# Fitting a nanobody to the helical face of a UPF0342 protein

The starting nanobody covers a largely helical surface of the UPF0342 protein GM661_14025 from Halanaerobiaceae, where exposed aromatic rings lie among polar side chains. It also reaches the target's C-terminal tail. Every complex here is modeled and every binding outcome predicted, not measured.

Target: MAVYDLSHRLAKMLKKSDEYKAYLEARKQVMTDEKTKEMLLDFKKEQYKLQAKQFSGQEIDEDDKKRLTNLQEIVNLNNVIKKYMEAEYRVTILLNDVQEILFGDLEIGLPQDEEKHPTD

Starting binder: QVQLQESGGGLVQAGGSLRLSCAASGTIFSIKFGGWYRQAPGKEREFVATIISPDSLNYADSVKGRFTISRDNAKNTVYLQMNSLKPEDTAVYYCAVLLNLSLGKIYWGQGTQVTVSS

This is the structural model for those sequences.
């Protein structure tokens, strides 16, 4: 059985997985209500901004913490958004598990020494 | 295992140009954020540039107008075009990436030496 045949079968099984189906259904529910969609997009935008700030080496200040707390409250009060976030997390775990299975033991490239990094 | 392969460093005279490349391999995930940091001998590692999105690019004041960060999503690669190089730009340059769907982990390259002679 060729690697490409098995890879195509894996792709089909991912699309049929409970995690992916639940994600698509949860996304559909968000998309049917414009107010809910806007709230989710606002939450995602603020998460994105905070993540970008940390990636660029900037500190999280008091205003950033307040916005994050408010966004967490929005998630907790909206059942449609909460279900979407839970489904997104589950499918994300599945994809990370698949990546670990596929690449975790592969030795590609030259061996690297462990190094200390400034943002670790 | 995610690996970052940095290339494009080397020795160049002041006023010259170099283009650094950083390719992410060993992952099915695309680059979400890309960045470059540098460390000169005896100094702390410092921020150079980040690309958060096509419309959100950040630069250290010392490199604004001379350096350009970009990325090629199809190749999962981040670039740093360095023009009008100065001896003060001499450092080891490190690529950093955050991948989509990778649970927030930042990956670092091993570094590539850039030496700018007078």
């Amino acid at each position: 059985m060729a690697v490409y045949d098995l890879s195509h079968r894996l792709a089909k099984m991912l699309k049929k997985s409970d995690e992916y189906k639940a994600y698509l259904e949860a996304r559909k529910q968000v998309m049917t209500d414009e107010k809910t969609k806007e709230m989710l997009l606002d939450f995602k935008k603020e998460q994105y901004k905070l993540q970008a700030k940390q990636f660029s080496g900037q500190e999280i200040d008091e205003d950033d913490k307040k916005r994050l707390t408010n966004l967490q409250e929005i998630v907790n009060l909206n059942n449609v958004i909460k279900k979407y976030m839970e489904a997104e997390y589950r499918v994300t775990i599945l994809l990370n598990d698949v990546q670990e299975i596929l690449f975790g033991d592969l030795e590609i490239g030259l061996p690297q020494d462990e190094e200390k990094h400034p943002t670790d | 295992q995610v690996q970052l392969q940095e290339s494009g460093g080397g020795l160049v005279q002041a006023g010259g140009s170099l283009r650094l490349s950083c390719a992410a391999s060993g992952t099915i995930f695309s680059i979400k954020f890309g960045g470059w940091y540098r460390q000169a001998p005896g100094k702390e590692r410092e921020f150079v540039a980040t690309i958060i999105s096509p419309d959100s690019l950040n630069y250290a004041d010392s490199v604004k107008g001379r350096f350009t960060i970009s990325r090629d999503n199809a190749k999962n690669t981040v670039y740093l075009q360095m023009n009008s190089l100065k001896p003060e730009d001499t450092a080891v340059y490190y690529c950093a990436v955050l991948l989509n769907l990778s649970l927030g982990k930042i990956y670092w390259g091993q570094g590539t030496q850039v030496t700018v002679s007078s």

Numbering runs sequentially along each chain, without an antibody scheme. Mutations are always in the binder. Each design mutates the incumbent, the best design so far, and is compared with it.

## The CDR loops against the helices

We begin with F29L/L101F. In CDR1, F29 rests on target L95, N96 and Q99; in CDR3, L101 meets target T92 and hydrogen-bonds to N96 through its backbone. Predicted affinity falls. F101 keeps that bond and trades T92 for L95, but L29 reaches only Q99, and binder I28 loses its backbone bond to Q99. Leucine may cover this helix less well than a ring.

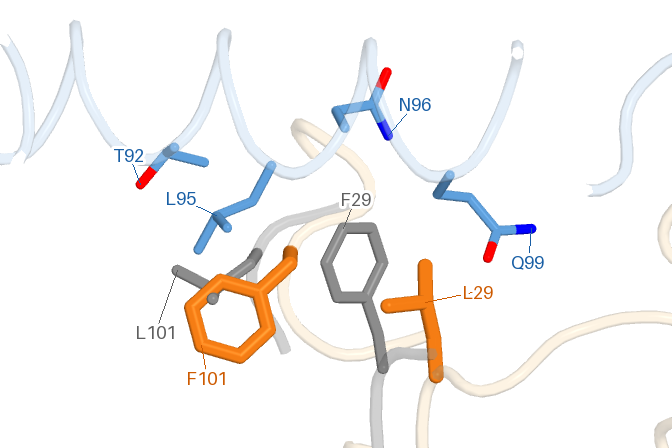
F29L/L101F beside target T92, L95, N96 and Q99, with old side chains gray, new ones orange and target residues blue. In every panel, a dashed line is a polar contact in that particular model; the text follows the consensus of the predictions, so the two can differ.

G34N/G104N replaces glycines in CDR1 and CDR3 that graze target F55 and Q51, respectively. The modeled complex is likely far looser. The binder cannot be placed reliably, so contacts offer no explanation, though either site may need glycine's smallness or flexibility.

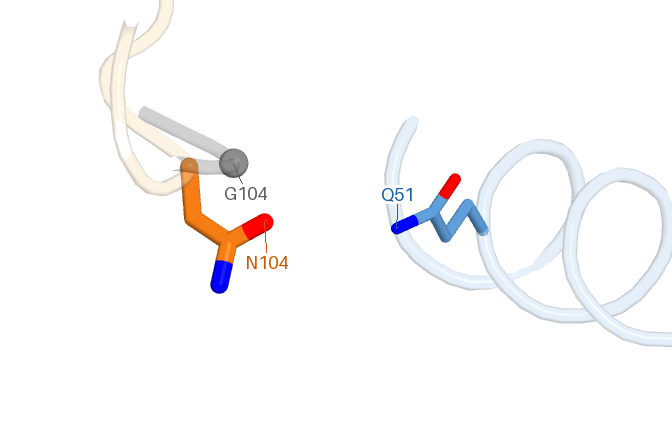
G104N near target Q51.

In S53H/L98V, the CDR2 serine skims target Y48, and the CDR3 leucine lies against target Q51 and F55. The computed effect on binding is unfavorable. H53 still only skims Y48, while V98 loses Q51, suggesting that valine is too short.

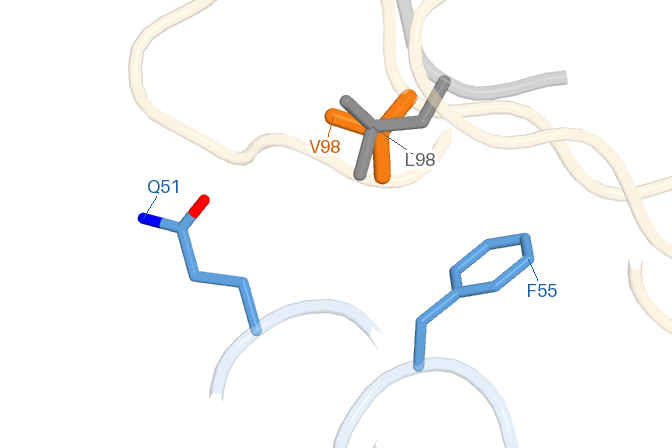
L98V with target Q51 and F55.

G26T/I106T changes a CDR1 glycine that brushes target F103 and a CDR3 isoleucine resting on target F55. The pair is predicted to strengthen binding and becomes the incumbent. T106 retains F55, while T26 contacts target F103 and I108 and forms a backbone bond to Q99. Filling this hydrophobic patch plausibly helps, though neither mutation is tested alone.

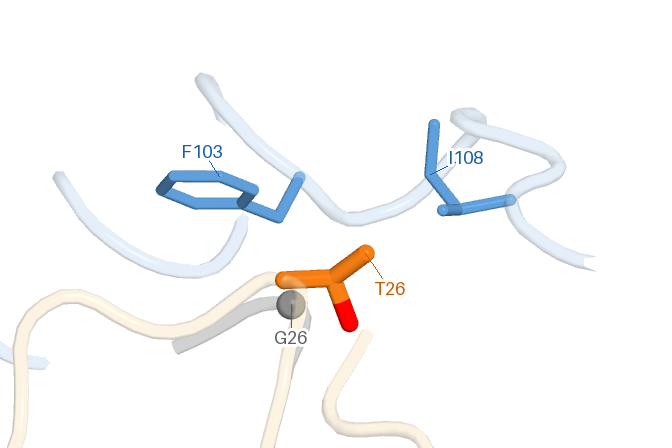
G26T with target F103 and I108.

## CDR1 and its surroundings

F29M/G34A alters the ring on target L95, N96 and Q99 and the glycine near target F55. The models suggest much weaker binding. M29 only grazes N96 and Q99, A34 adds no real contact, and binder L103 leaves target N96. A flexible methionine may substitute poorly for the ring, and even a methyl may crowd position 34.

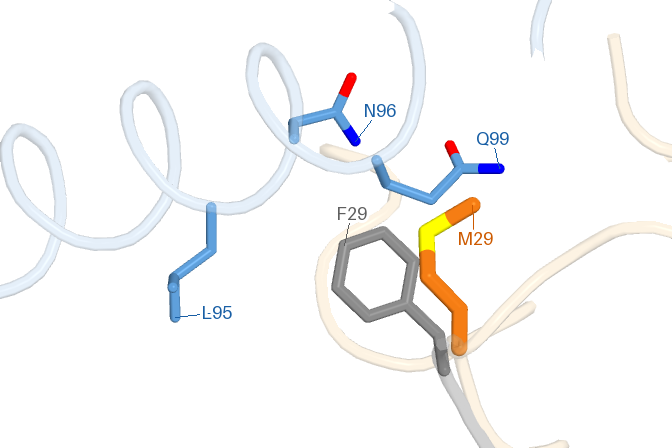
F29M with target L95, N96 and Q99.

T27D/G34S pairs that glycine with CDR1's T27, which hydrogen-bonds to target Q99. This variant is expected to bind far less tightly. D27 finds no stable partner, and S34 merely brushes F55. Binder T26 and I28 lose their backbone bonds to Q99, and T26 leaves target I108, so the loop appears unseated. Every G34 replacement accompanies a large predicted loss, though always with another mutation.

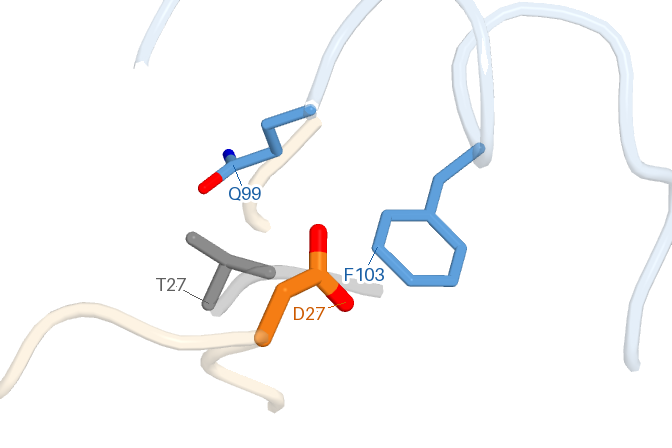
T27D with target Q99 and F103.

T26H/F29Y changes the threonine contacting target Q99, F103 and I108 and the ring over L95, N96 and Q99. Predicted affinity drops. H26 adds packing and a hydrogen bond at target L106 but loses the Q99 bond. Y29 bonds to N96 but leaves L95, and binder L103 leaves N96. New hydrogen bonds may not repay the water they displace.

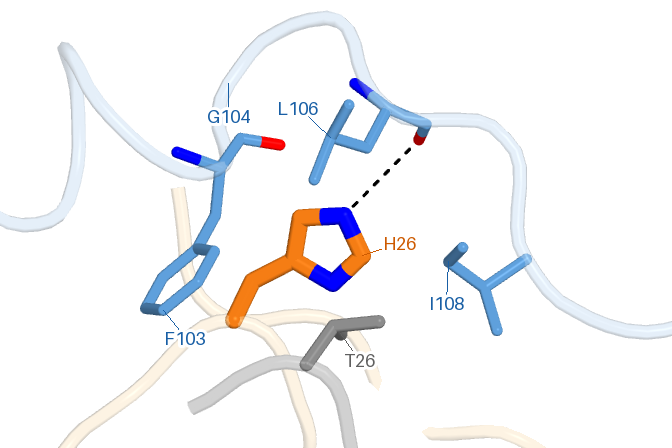
T26H with target F103, G104, L106 and I108.

In K32L/N58D, the CDR1 lysine lies along target Y48 and hydrogen-bonds to Q51, while CDR2's N58 has no lasting contact. The computed complex is much looser. The binder adopts a different pose, with L32 against target K44 and D58 still unengaged. Lysine's long stem and polar tip may help fix the original orientation.

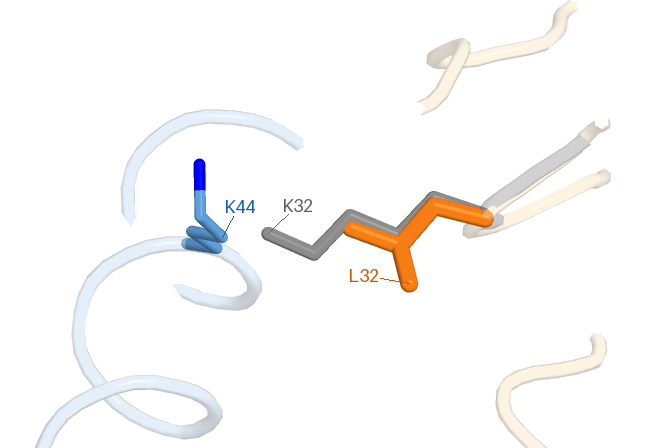
K32L near target K44, with the old binder superposed on the new pose.

T26L/L98I revisits the threonine at target Q99, F103 and I108 and the leucine on target Q51 and F55. The predicted effect is favorable, and this becomes the incumbent. L26 retains only I108, while I98 holds both Q51 and F55. Binder N58 gains a hydrogen bond to target S56, although binder L103 leaves N96 and T106 leaves F55. Better hydrophobic fit is possible, but the contacts do not clearly explain the gain.

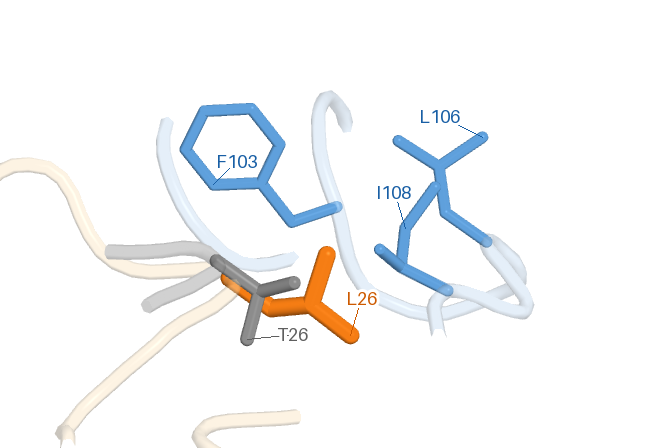
T26L with target F103, L106 and I108.

## Around target F55 and the T92 helix

F33Q/L103V changes the CDR1 ring nestled among target Y48, Q51, A52 and F55 and the CDR3 leucine on target Y89, T92 and I93. It is predicted to weaken binding sharply. No dependable pose emerges, perhaps because hydrophobic bulk shrinks at both patches together.

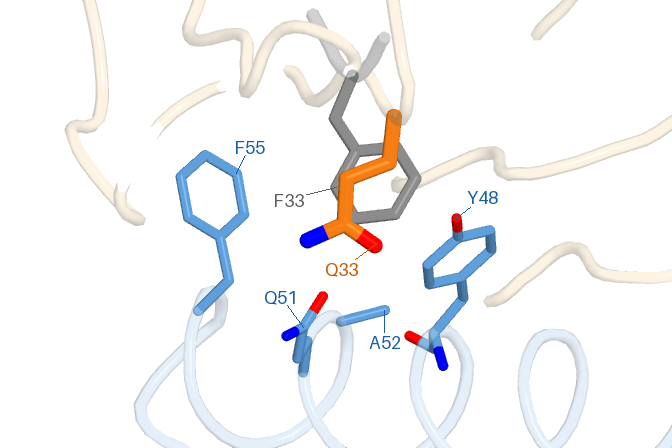
F33Q with target Y48, Q51, A52 and F55.

T27Q/I98V alters a hydrogen-bond partner of target Q99 and the isoleucine on target Q51 and F55. The binder probably holds much less tightly, according to the models. Q27 preserves the bond, but valine again misses Q51. Binder Y37, R45 and N58 also lose contacts with target G57, P118 and S56, respectively. Shortening position 98 may let this face shift.

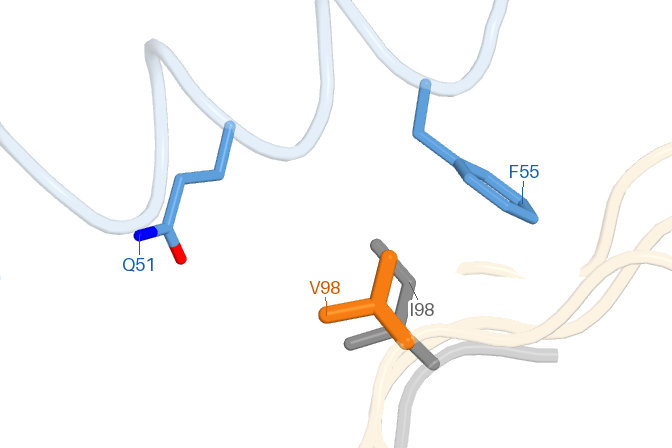
I98V with target Q51 and F55.

K32L/L103N replaces the lysine at target Y48 and Q51 and the leucine on target Y89, T92 and I93. This variant is expected to bind far more weakly. L32 scarcely meets its old partners, and N103 only grazes T92 and N96. Binder N58 loses target S56, and framework Y94 and W108 leave target P118. Leucine cannot supply lysine's hydrogen bond, and asparagine probably suits the nonpolar patch poorly.

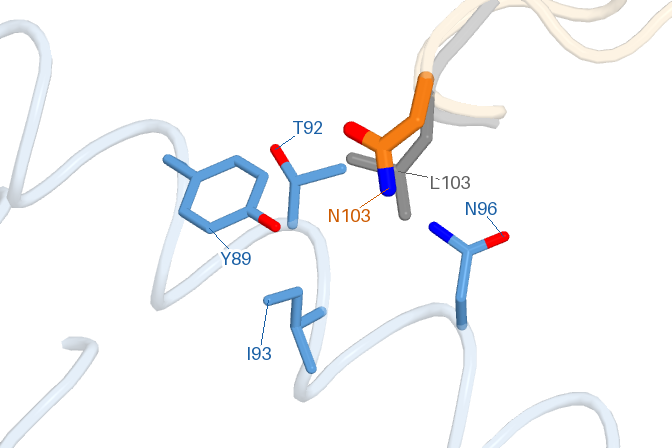
L103N with target Y89, T92, I93 and N96.

In T50V/L101R, the CDR2 threonine touches target F55 and S56 and hydrogen-bonds to S56; L101 makes its backbone bond to target N96. Predicted affinity declines. R101 keeps that bond and adds a salt bridge to target E88, but V50, lacking a hydroxyl, retains only F55. Binder Y37, R45 and N58 again lose G57, P118 and S56. The salt bridge apparently cannot offset these losses.

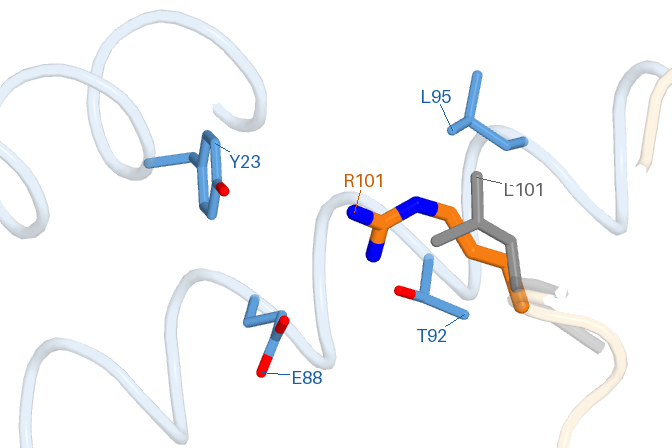
L101R with target Y23, E88, T92 and L95.

## The aromatic patches and their rims

F33D/I52L changes the ring among target Y48, Q51, A52 and F55 and a CDR2 isoleucine that contacts A52 and Y48, bonding to Y48 through its backbone. The modeled complex is far looser. D33 bonds to Y48 and touches F55 but loses Q51 and A52. L52 trades Y48 for F55, binder S53 takes over the backbone bond, and binder N58 loses target S56. Burying a charge among aromatic rings is probably costly.

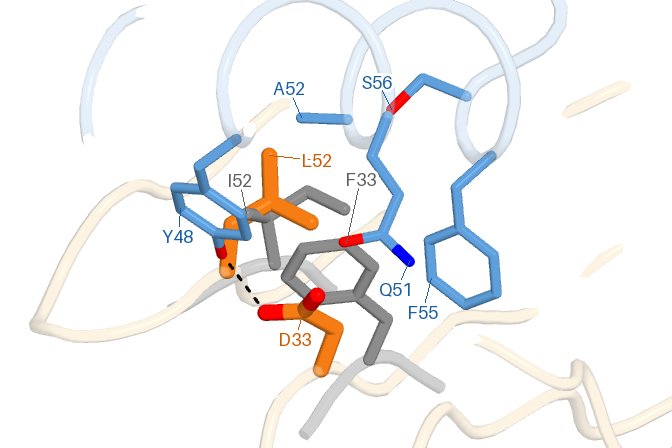
F33D/I52L with target Y48, Q51, A52, F55 and S56.

L26W/T50S mutates the leucine on target I108 and the threonine at target F55 and S56. The computed effect is unfavorable. W26 spreads over target F103, L106 and I108. S50 keeps F55 and the S56 bond, while binder N58 takes over packing against S56. Framework R45, Y94 and W108 all leave target P118, so the local gain may cost contact with the tail.

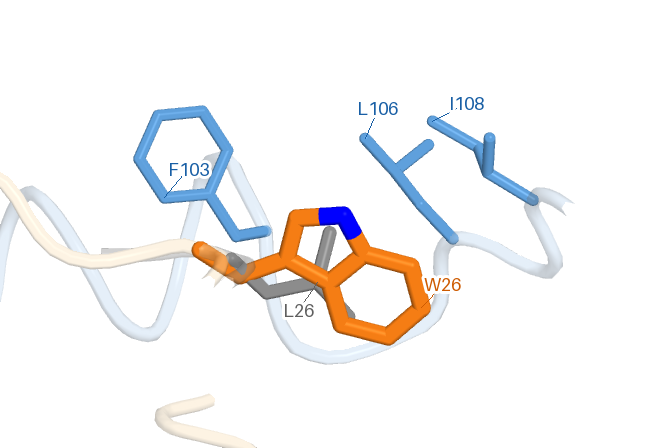
L26W with target F103, L106 and I108.

F29S/S102R changes the ring on target L95, N96 and Q99 and a CDR3 serine skimming N96. It is predicted to weaken binding greatly. S29 just brushes Q99, R102 gains no real contact, and binder Y37 and N58 lose their bonds to target G57 and S56. As with the other F29 replacements, L95 is uncovered at this position, which probably contributes.

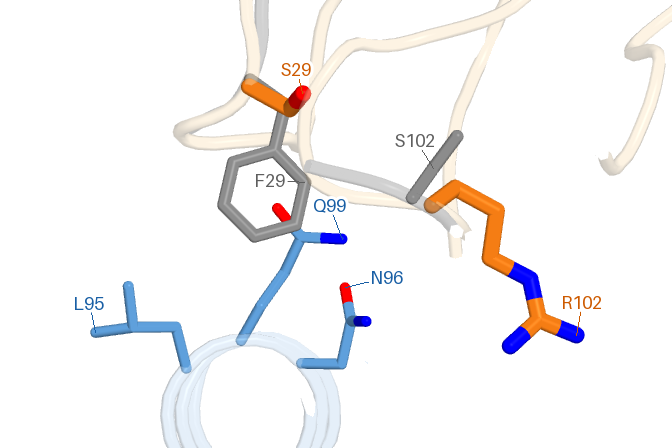
F29S/S102R with target L95, N96 and Q99.

F33Y/I52A alters the ring among target Y48, Q51, A52 and F55 and the isoleucine at Y48 and A52. Binding is probably much weaker in the model. Y33 keeps its packing and adds a bond to Q51, but the new alanine loses target A52 and the backbone bond to Y48. Binder Y37 loses its bond to target G57, and T50 and N58 lose theirs to S56. Lost bulk at position 52 may be responsible, though the added hydroxyl could contribute.

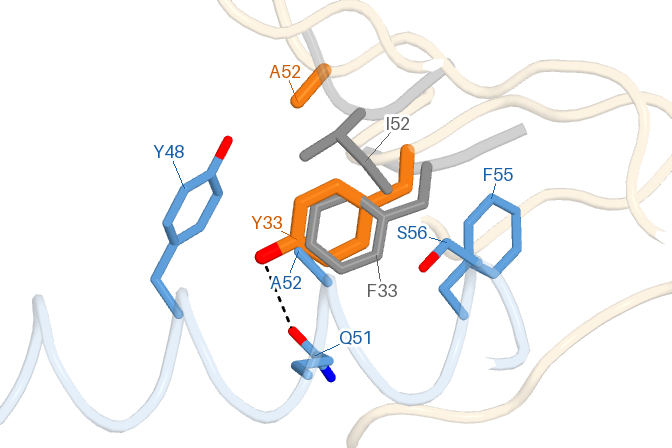
F33Y/I52A with target Y48, Q51, A52, F55 and S56.

## The whole interface

The best design carries G26L, L98I and I106T. It is predicted to bind far better than the start, with moderate confidence in its modeled interface.

Final binder: QVQLQESGGGLVQAGGSLRLSCAASLTIFSIKFGGWYRQAPGKEREFVATIISPDSLNYADSVKGRFTISRDNAKNTVYLQMNSLKPEDTAVYYCAVILNLSLGKTYWGQGTQVTVSS

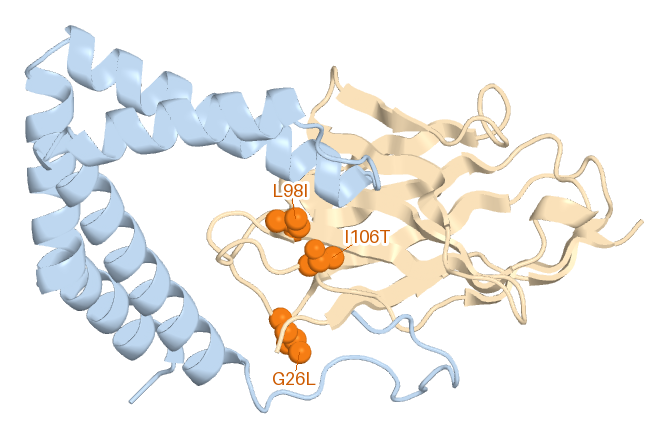
The final complex, with the target pale blue, the binder pale orange and side chains that differ from the start as orange spheres.

Because mutations come in pairs, individual preferences remain inferences. Around target Y48, Q51, A52 and F55, the predictions favor binder F33, bulky aliphatic I52 and I98, and the long, polar-tipped K32. Binder T50 and N58 supply hydrogen bonds to target S56.

Along the target helix from Y89 to Q99, they favor phenylalanine at binder position 29, leucine at 103, and T27 and the I28 backbone bonding to Q99. A medium-sized hydrophobic residue at binder position 26 suits target I108, while the framework stays against target P118.

The predictions disfavor replacing binder G34, shortening positions 52 or 98, placing small polar or acidic residues on the hydrophobic patches, and adding a ring or salt bridge in designs that give up existing contacts.